User: The target is a PAAR motif family protein: MSRAFIVEGDAHSHGGHVLAGSEHAGIDGQAFACEGHPAICLLHGRTHIEGASSHLNIHGRKTALDGDKLACGATLIAGRQGRAKHQ
The starting antibody Fv is: VH: QVQLVQSGAEVKKPGSSVKVSCKASGYVSEDLPINWVRQAPGQGLEYLGIILIEYGLPNYNEKFKGRVTITADKSTSTAYMELSSLRSEDTAVYYCARLGFPTKPGEKASDVWGQGTMVTVSS VL: DVVMTQSPLSLPVTLGQPASISCRSSQSAVDSDGNNQLYWFQQRPGQSPRRLIYQASYRDSGVPDRFSGSGSGTDFTLKISRVEAEDVGVYYCMQRRDALMTFGQGTKLEIK

The two are predicted to dock like this:
């Protein structure tokens, strides 16, 4: 089952979105989101990606996939790109 | 500690708008949302929407979409709720509240409520 | 749309006796993390609301242990083991789904 990579601006289950992604890598002008990258949550305020699960690292940070979590417990939703996927 | 202070009571005519403010003290360094809830006389609580002051990101109860606008001024740690096209049914006490939503079971939690703002809509 | 139904709507209780308030949701309160997002609030006469219980069963800071919450999914209960005079007021359950919060119609507790 393949899972799309998360990018800056992708939504999550608590309401809100990823605030910033990698300055080094992306697809179609959309920065890949990685472990520790910030997100905003309507329920919990500023939070970050925690437990990014891909095997792709960008400058020492694992990239996040559809279904990965924020520190506040929200589930990331890949909606802004579908071409880059992880097996 | 953290306090929420709301603007004073208002009397409005049908068809006009009202804008209620909610100022947070000791709140600037915390990125927690402000919720808006109202209560018509003798009635229960009704949720209007939420905003993160720091980011200006609102969400609304669908029932009020199109009539409610929630905004913020982070330089003053103040949230605003504006309700337009007022009707007599909008007569209510309007509350702002910071409701903590713990992420871990058993985590300590508390809430903070403003004192309420009475809005009376009459001819 | 979530509908929250409380029972009873009016609850006269003798001082020192137990009280029980039911709350039923039209949709499960369990979120994607497995937590029951069900909350109980108290509103004393003339005061702003105050949260008593979060996530179905945890007491907010400063809430007396005579208040307890239970239930899961769609059926929830607030219990007061021994009603005190200060417990007079209206009690609301509330379910949170993402950023949307839906209150029950309230239960007015009175000393008879």
């Amino acid at each position: 089952m393949s899972r799309a990579f998360i990018v800056e601006g992708d939504a999550h289950s608590h309401g809100g979105h990823v605030l910033a992604g990698s300055e080094h890598a992306g697809i179609d002008g959309q920065a890949f989101a990685c472990e520790g990258h910030p997100a905003i949550c309507l329920l919990h305020g500023r939070t970050h990606i925690e437990g990014a699960s891909s095997h792709l690292n960008i400058h020492g940070r694992k990239t996040a996939l559809d279904g990965d979590k924020l520190a506040c417990g929200a589930t990331l939703i890949a909606g802004r790109q579908g071409r880059a996927k992880h097996q | 500690q953290v306090q929420l202070v709301q603007s004073g009571a208002e009397v409005k005519k049908p068809g006009s708008s009202v804008k209620v403010s909610c100022k947070a003290s000791g709140y600037v360094s915390e990125d927690l949302p402000i919720n808006w809830v109202r209560q018509a006389p003798g009635q229960g609580l009704e949720y209007l929407g939420i905003i993160l002051i720091e980011y200006g990101l609102p969400n609304y109860n669908e029932k009020f979409k199109g009539r409610v606008t929630i905004t913020a001024d982070k330089s003053t740690s103040t949230a605003y709720m504006e309700l337009s096209s007022l009707r007599s049914e909008d007569t209510a006490v309007y509350y702002c509240a910071r409701l903590g939503f713990p992420t871990k079971p058993g985590e300590k939690a508390s809430d903070v409520w403003g004192q309420g703002t009475m809005v009376t809509v009459s001819s | 749309d979530v509908v929250m139904t409380q029972s009873p709507l009016s609850l006269p209780v003798t001082l020192g006796q137990p009280a029980s308030i039911s709350c039923r949701s039209s949709q499960s309160a369990v979120d994607s993390d497995g937590n029951n997002q069900l909350y109980w609030f108290q509103q004393r006469p003339g005061q702003s609301p105050r949260r008593l219980i979060y996530q179905a069963s945890y007491r907010d800071s400063g809430v007396p242990d005579r208040f307890s919450g239970s239930g899961s999914g769609t059926d929830f209960t607030l219990k007061i083991s021994r009603v005190e005079a200060e417990d007079v007021g209206v009690y609301y359950c509330m379910q949170r789904r993402d950023a949307l919060m839906t209150f029950g119609q309230g239960t007015k507790l009175e000393i008879k």
What does the site look like?

Model: All structures and binding outcomes here are computer predictions, not measurements. Numbering is sequential along the heavy chain (HC), light chain (LC) and target.

The site centers on target residues I40 to R46. HC I50, L52, L57 and N59 surround target L42, HC Y55 meets target I40, and LC R96 lies against target L43. HC D31 and F101 hydrogen-bond to this stretch, and HC T103 touches target H44 and C72. Elsewhere, LC D33 forms a salt bridge with target K69, and LC D98 rests on target S13. Each step is compared with the template, the best design so far.

User: What does HC L52M do in CDR-H2?

Model: It is strongly disfavored by the calculation. Leucine fits against target I40, L42 and G45, whereas the methionine variant cannot be placed reliably. The spot may need leucine's compact, branched shape.

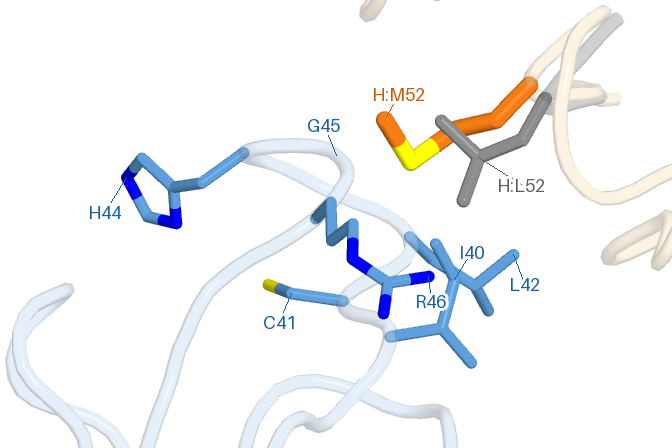
HC L52M is overlaid on the template's pose, with the old side chain gray, the new one orange and target residues, including I40, L42 and G45, blue. Throughout, dashed lines are the polar contacts of just the one model drawn; the text counts only contacts that most of the models share.

User: And HC P33S, in CDR-H1?

Model: The calculation favors it, and it becomes the template. Proline only grazes target L42 and L43, while serine hydrogen-bonds to the L42 backbone. That bond plausibly anchors a residue whose side chain is already held by CDR-H2.

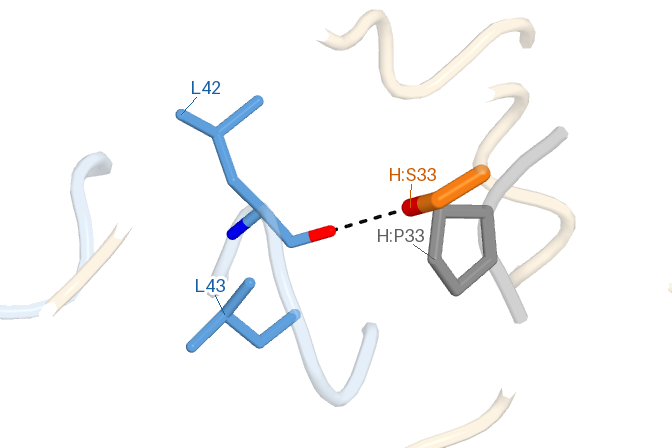
HC P33S is shown beside target L42 and L43.

User: What about HC G56N with LC D98N?

Model: The result is essentially unchanged, so the template stays. HC position 56, in CDR-H2, has no lasting target contact either way. In CDR-L3, asparagine rests on target S13 as aspartate does, suggesting that the charge there is dispensable.

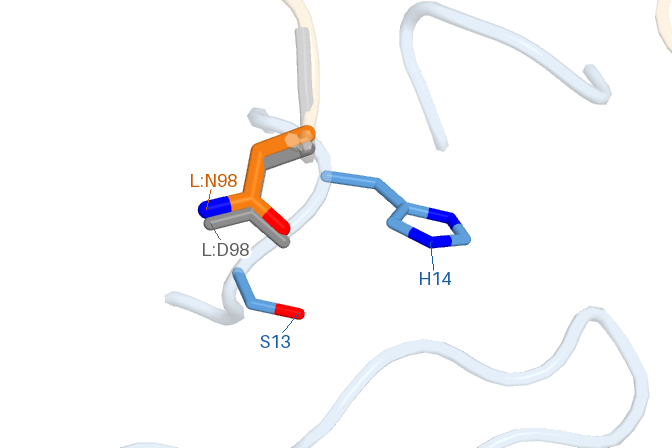
LC D98N appears with target S13 and H14.

User: How does HC L99M with LC D33N fare?

Model: This pair is disfavored. Neither residue at HC 99, in CDR-H3, steadily engages the target. In CDR-L1, asparagine trades the salt bridge for hydrogen bonds to target K69 and the A71 backbone, while LC S32 loses its own bond to K69. Either replacement could be responsible.

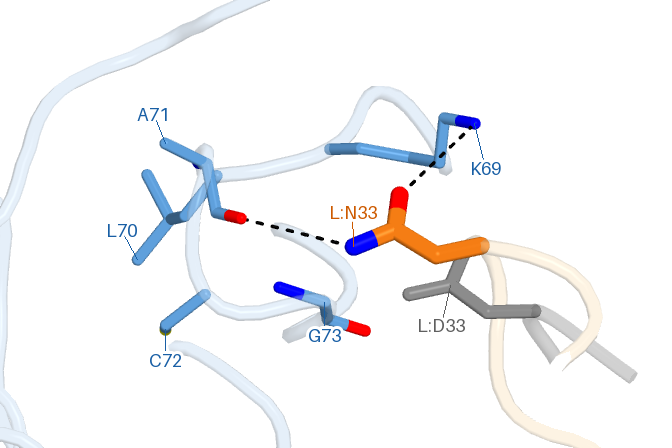
LC D33N is drawn near target K69, A71 and G73.

User: Suppose HC T103H is paired with LC D33S?

Model: The calculation disfavors the combination. In CDR-H3, histidine gives up threonine's contact with target H44, lying against A71 and C72 and bonding to the backbone from A71 to G73. LC S33 replaces the salt bridge with hydrogen bonds to target K69 and the G73 backbone, and LC S32 again lets go of K69. The new bonds apparently do not repay the losses.

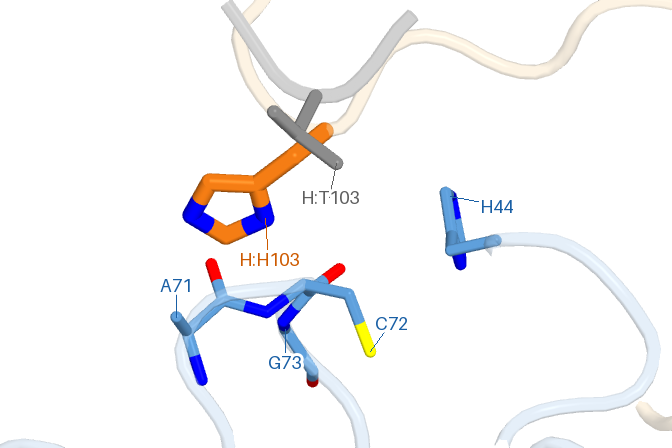
HC T103H is shown with target H44, A71, C72 and G73.

User: What happens with HC S33A?

Model: It is heavily disfavored, and no dependable complex emerges. Alanine is serine without the hydroxyl, which supports the idea that the bond to the target L42 backbone matters and that small size alone is insufficient.

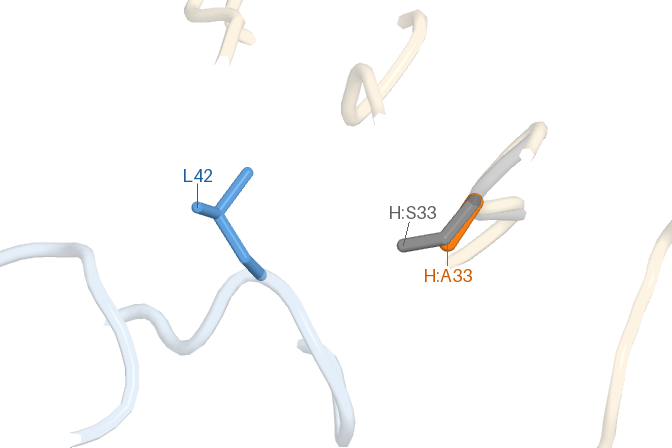
HC S33A is superimposed on the template's pose beside target L42.

User: And LC R96F, in CDR-L3?

Model: This replacement comes out disfavored. Phenylalanine keeps arginine's contact with target L43 and adds H14, but LC D98 parts from target S13. A rigid ring may fit this loop less well than arginine's flexible chain.

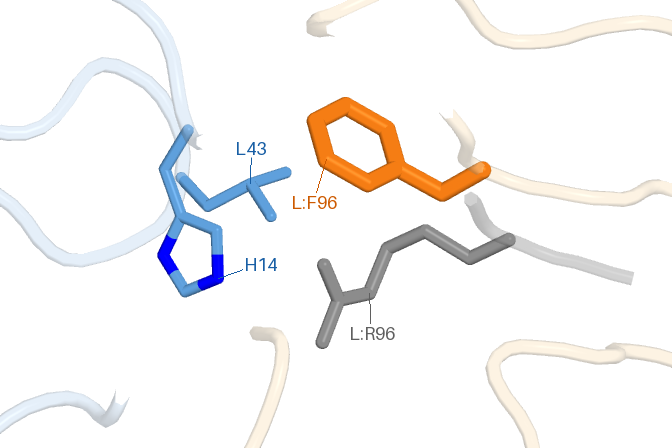
LC R96F appears alongside target H14 and L43.

User: Does HC Y55F, in CDR-H2, change anything?

Model: The calculation has no real preference, and the template keeps tyrosine. Both rings meet target I40, and phenylalanine also reaches L19 and R46. The hydroxyl seems unnecessary, and the wider contact brings no evident benefit.

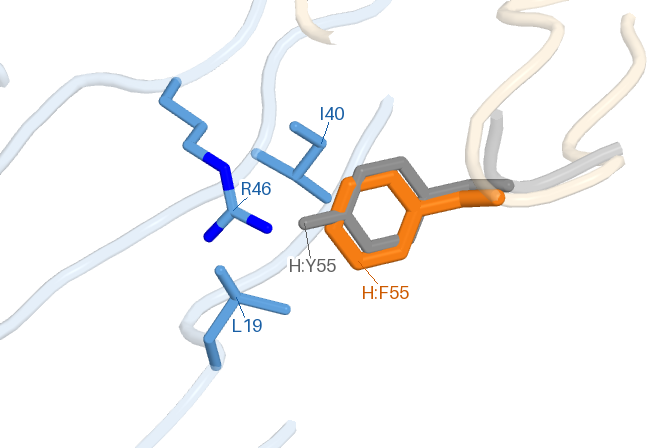
HC Y55F is drawn with target L19, I40 and R46.

User: What about LC R96W/D98S?

Model: That step is strongly disfavored. The original residues touch target L43 and S13, respectively, but the variant has no trustworthy placement. Trouble with a ring at LC 96 would fit the phenylalanine result, although serine's share cannot be separated.

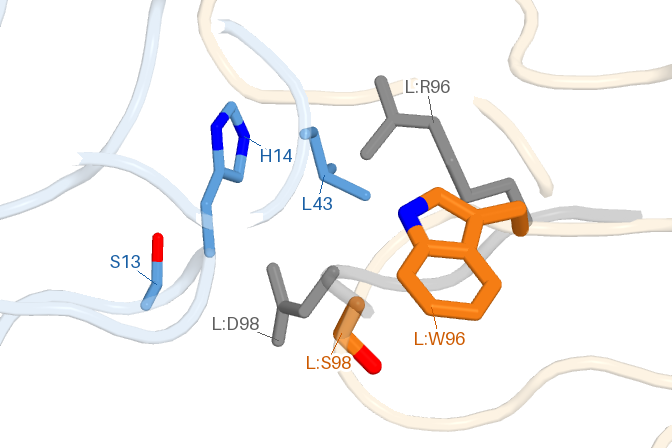
LC R96W/D98S is overlaid on the template's pose near target S13, H14 and L43.

User: How does HC P58A do, in CDR-H2?

Model: It comes out about level and is not carried forward. Proline and alanine both merely brush target L42, so the proline ring appears to contribute little.

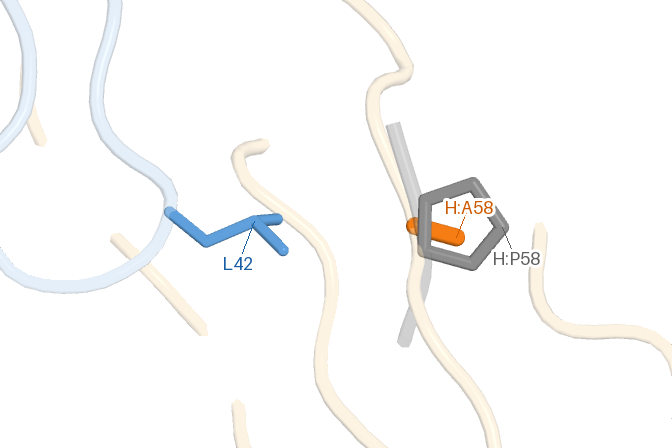
HC P58A is shown next to target L42.

User: And LC D33G alone?

Model: It is disfavored by the calculation. The salt bridge to target K69 dwindles to a faint contact, and the bond from LC S32 to that lysine disappears. This single replacement suggests that K69 needs a polar partner here.

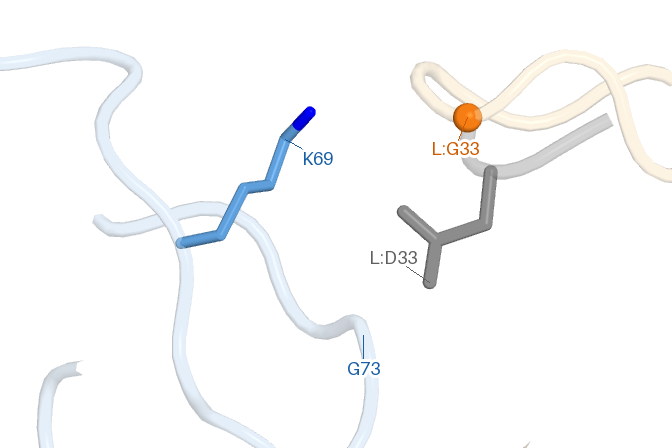
LC D33G appears with target K69 and G73.

User: What comes of HC T103I with LC D33N?

Model: The pair is favored, and both replacements enter the template. Isoleucine keeps threonine's contacts with target H44 and C72 while offering more nonpolar surface. LC N33 exchanges the salt bridge for hydrogen bonds to target K69 and the G73 backbone, and this time LC S32 keeps its bond. LC D33N also occurs in a disfavored pair, so isoleucine is a tempting explanation, but neither replacement is tested alone.

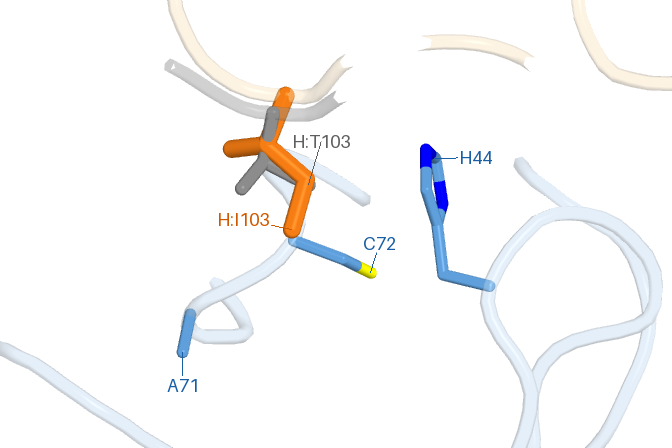
HC T103I is drawn beside target H44, A71 and C72.

User: What does HC N59W do in CDR-H2?

Model: The calculation disfavors it by a wide margin. Tryptophan touches target L42 as asparagine does, but HC F101 loses target L43 and LC D98 loses target S13. The bond to the target G73 backbone also passes from LC N33 to LC S32. The bulky ring probably shifts the whole interface.

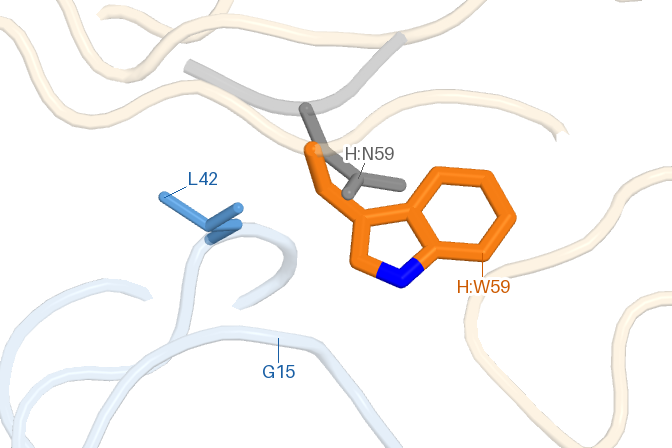
HC N59W is shown with target G15 and L42.

User: And LC D98R?

Model: It is sharply disfavored. Aspartate sits against target S13, whereas arginine leaves the complex without a reliable arrangement. Its length, its positive charge or both may be at fault.

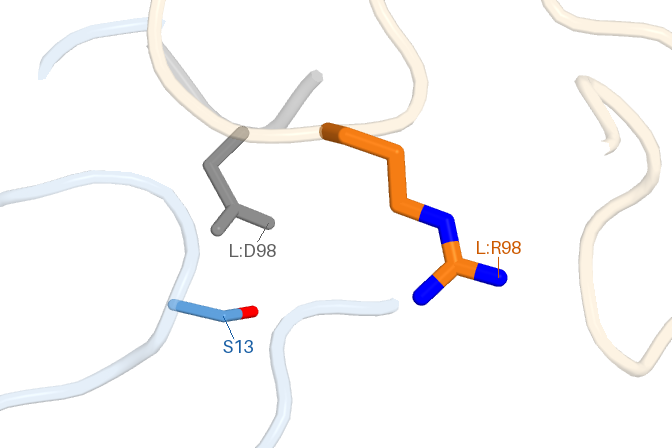
LC D98R is superimposed on the template's pose near target S13.

User: How about HC P58W with LC D98Y?

Model: Together they are strongly disfavored. Tryptophan, like proline, hardly reaches target L42, while tyrosine leaves target S13 and only skims L43. HC L52 moves from target G45 to L42, and HC I103 gains target T47 and A71, but HC N59 and F101 lose target L42 and L43, respectively. Bulk at either position could cause this rearrangement.

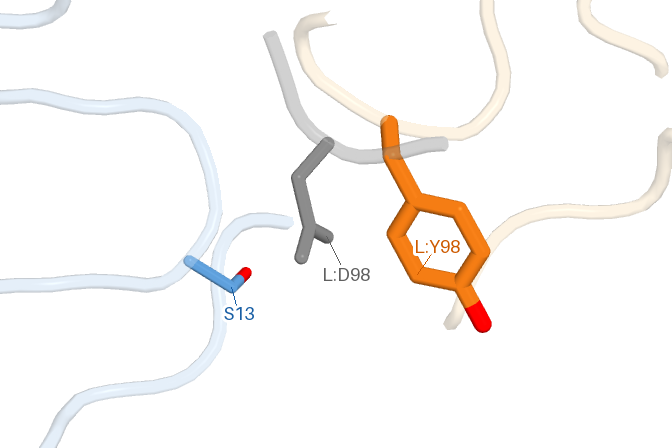
LC D98Y appears beside target S13.

User: What happens with LC D98G?

Model: The calculation favors it, making it the template. Aspartate's contact with target S13 gives way to glancing contacts with S13, H14 and L43, which do not explain the gain. Glycine may relieve crowding or let CDR-L3 bend more comfortably.

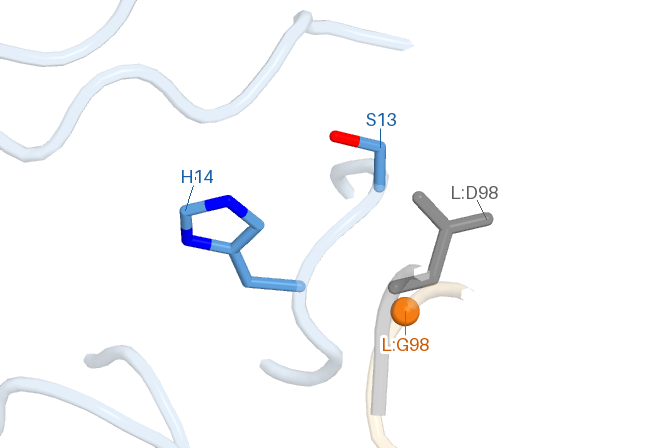
LC D98G is drawn with target S13 and H14.

User: Which design is best overall?

Model: The one carrying HC P33S/T103I and LC D33N/D98G is strongly favored over the start, and its interface is predicted with confidence.

Its sequence is: VH: QVQLVQSGAEVKKPGSSVKVSCKASGYVSEDLSINWVRQAPGQGLEYLGIILIEYGLPNYNEKFKGRVTITADKSTSTAYMELSSLRSEDTAVYYCARLGFPIKPGEKASDVWGQGTMVTVSS VL: DVVMTQSPLSLPVTLGQPASISCRSSQSAVDSNGNNQLYWFQQRPGQSPRRLIYQASYRDSGVPDRFSGSGSGTDFTLKISRVEAEDVGVYYCMQRRGALMTFGQGTKLEIK

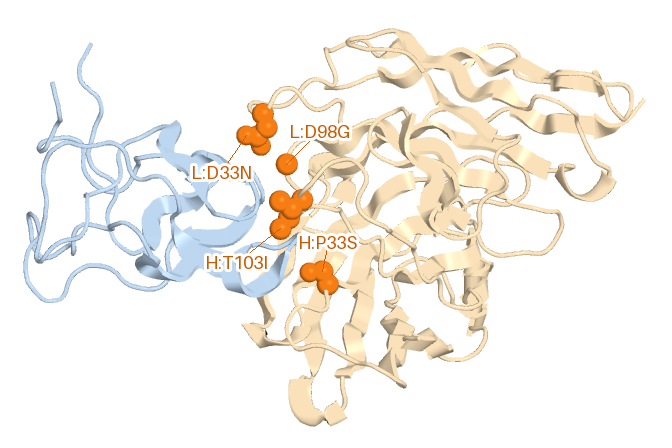
The whole final complex is shown with the target pale blue, the binder pale orange and the side chains that differ from the start as orange spheres.

User: So what does this target want from a binder?

Model: The predictions favor a largely nonpolar cradle for target I40, L42, L43 and G45, built from HC I50, L52, Y55, L57, N59 and F101 with LC R96 and A99. Leucine is preferred to methionine at HC 52, while tyrosine or phenylalanine serves at HC 55. Hydrogen bonds secure the same stretch: serine at HC 33 to the target L42 backbone, HC D31 to the target R46 backbone, and the HC F101 backbone to target H44.

They also favor polar partners for target K69 at LC 32 and 33. Asparagine at LC 33 does well when paired with isoleucine at HC 103, which covers target H44 and C72. At LC 98, glycine is the preferred residue among those tried.

The predictions argue against removing the HC S33 hydroxyl, stripping the side chain from LC 33, or placing aromatic rings at LC 96, tryptophan at HC 59 or large residues at LC 98.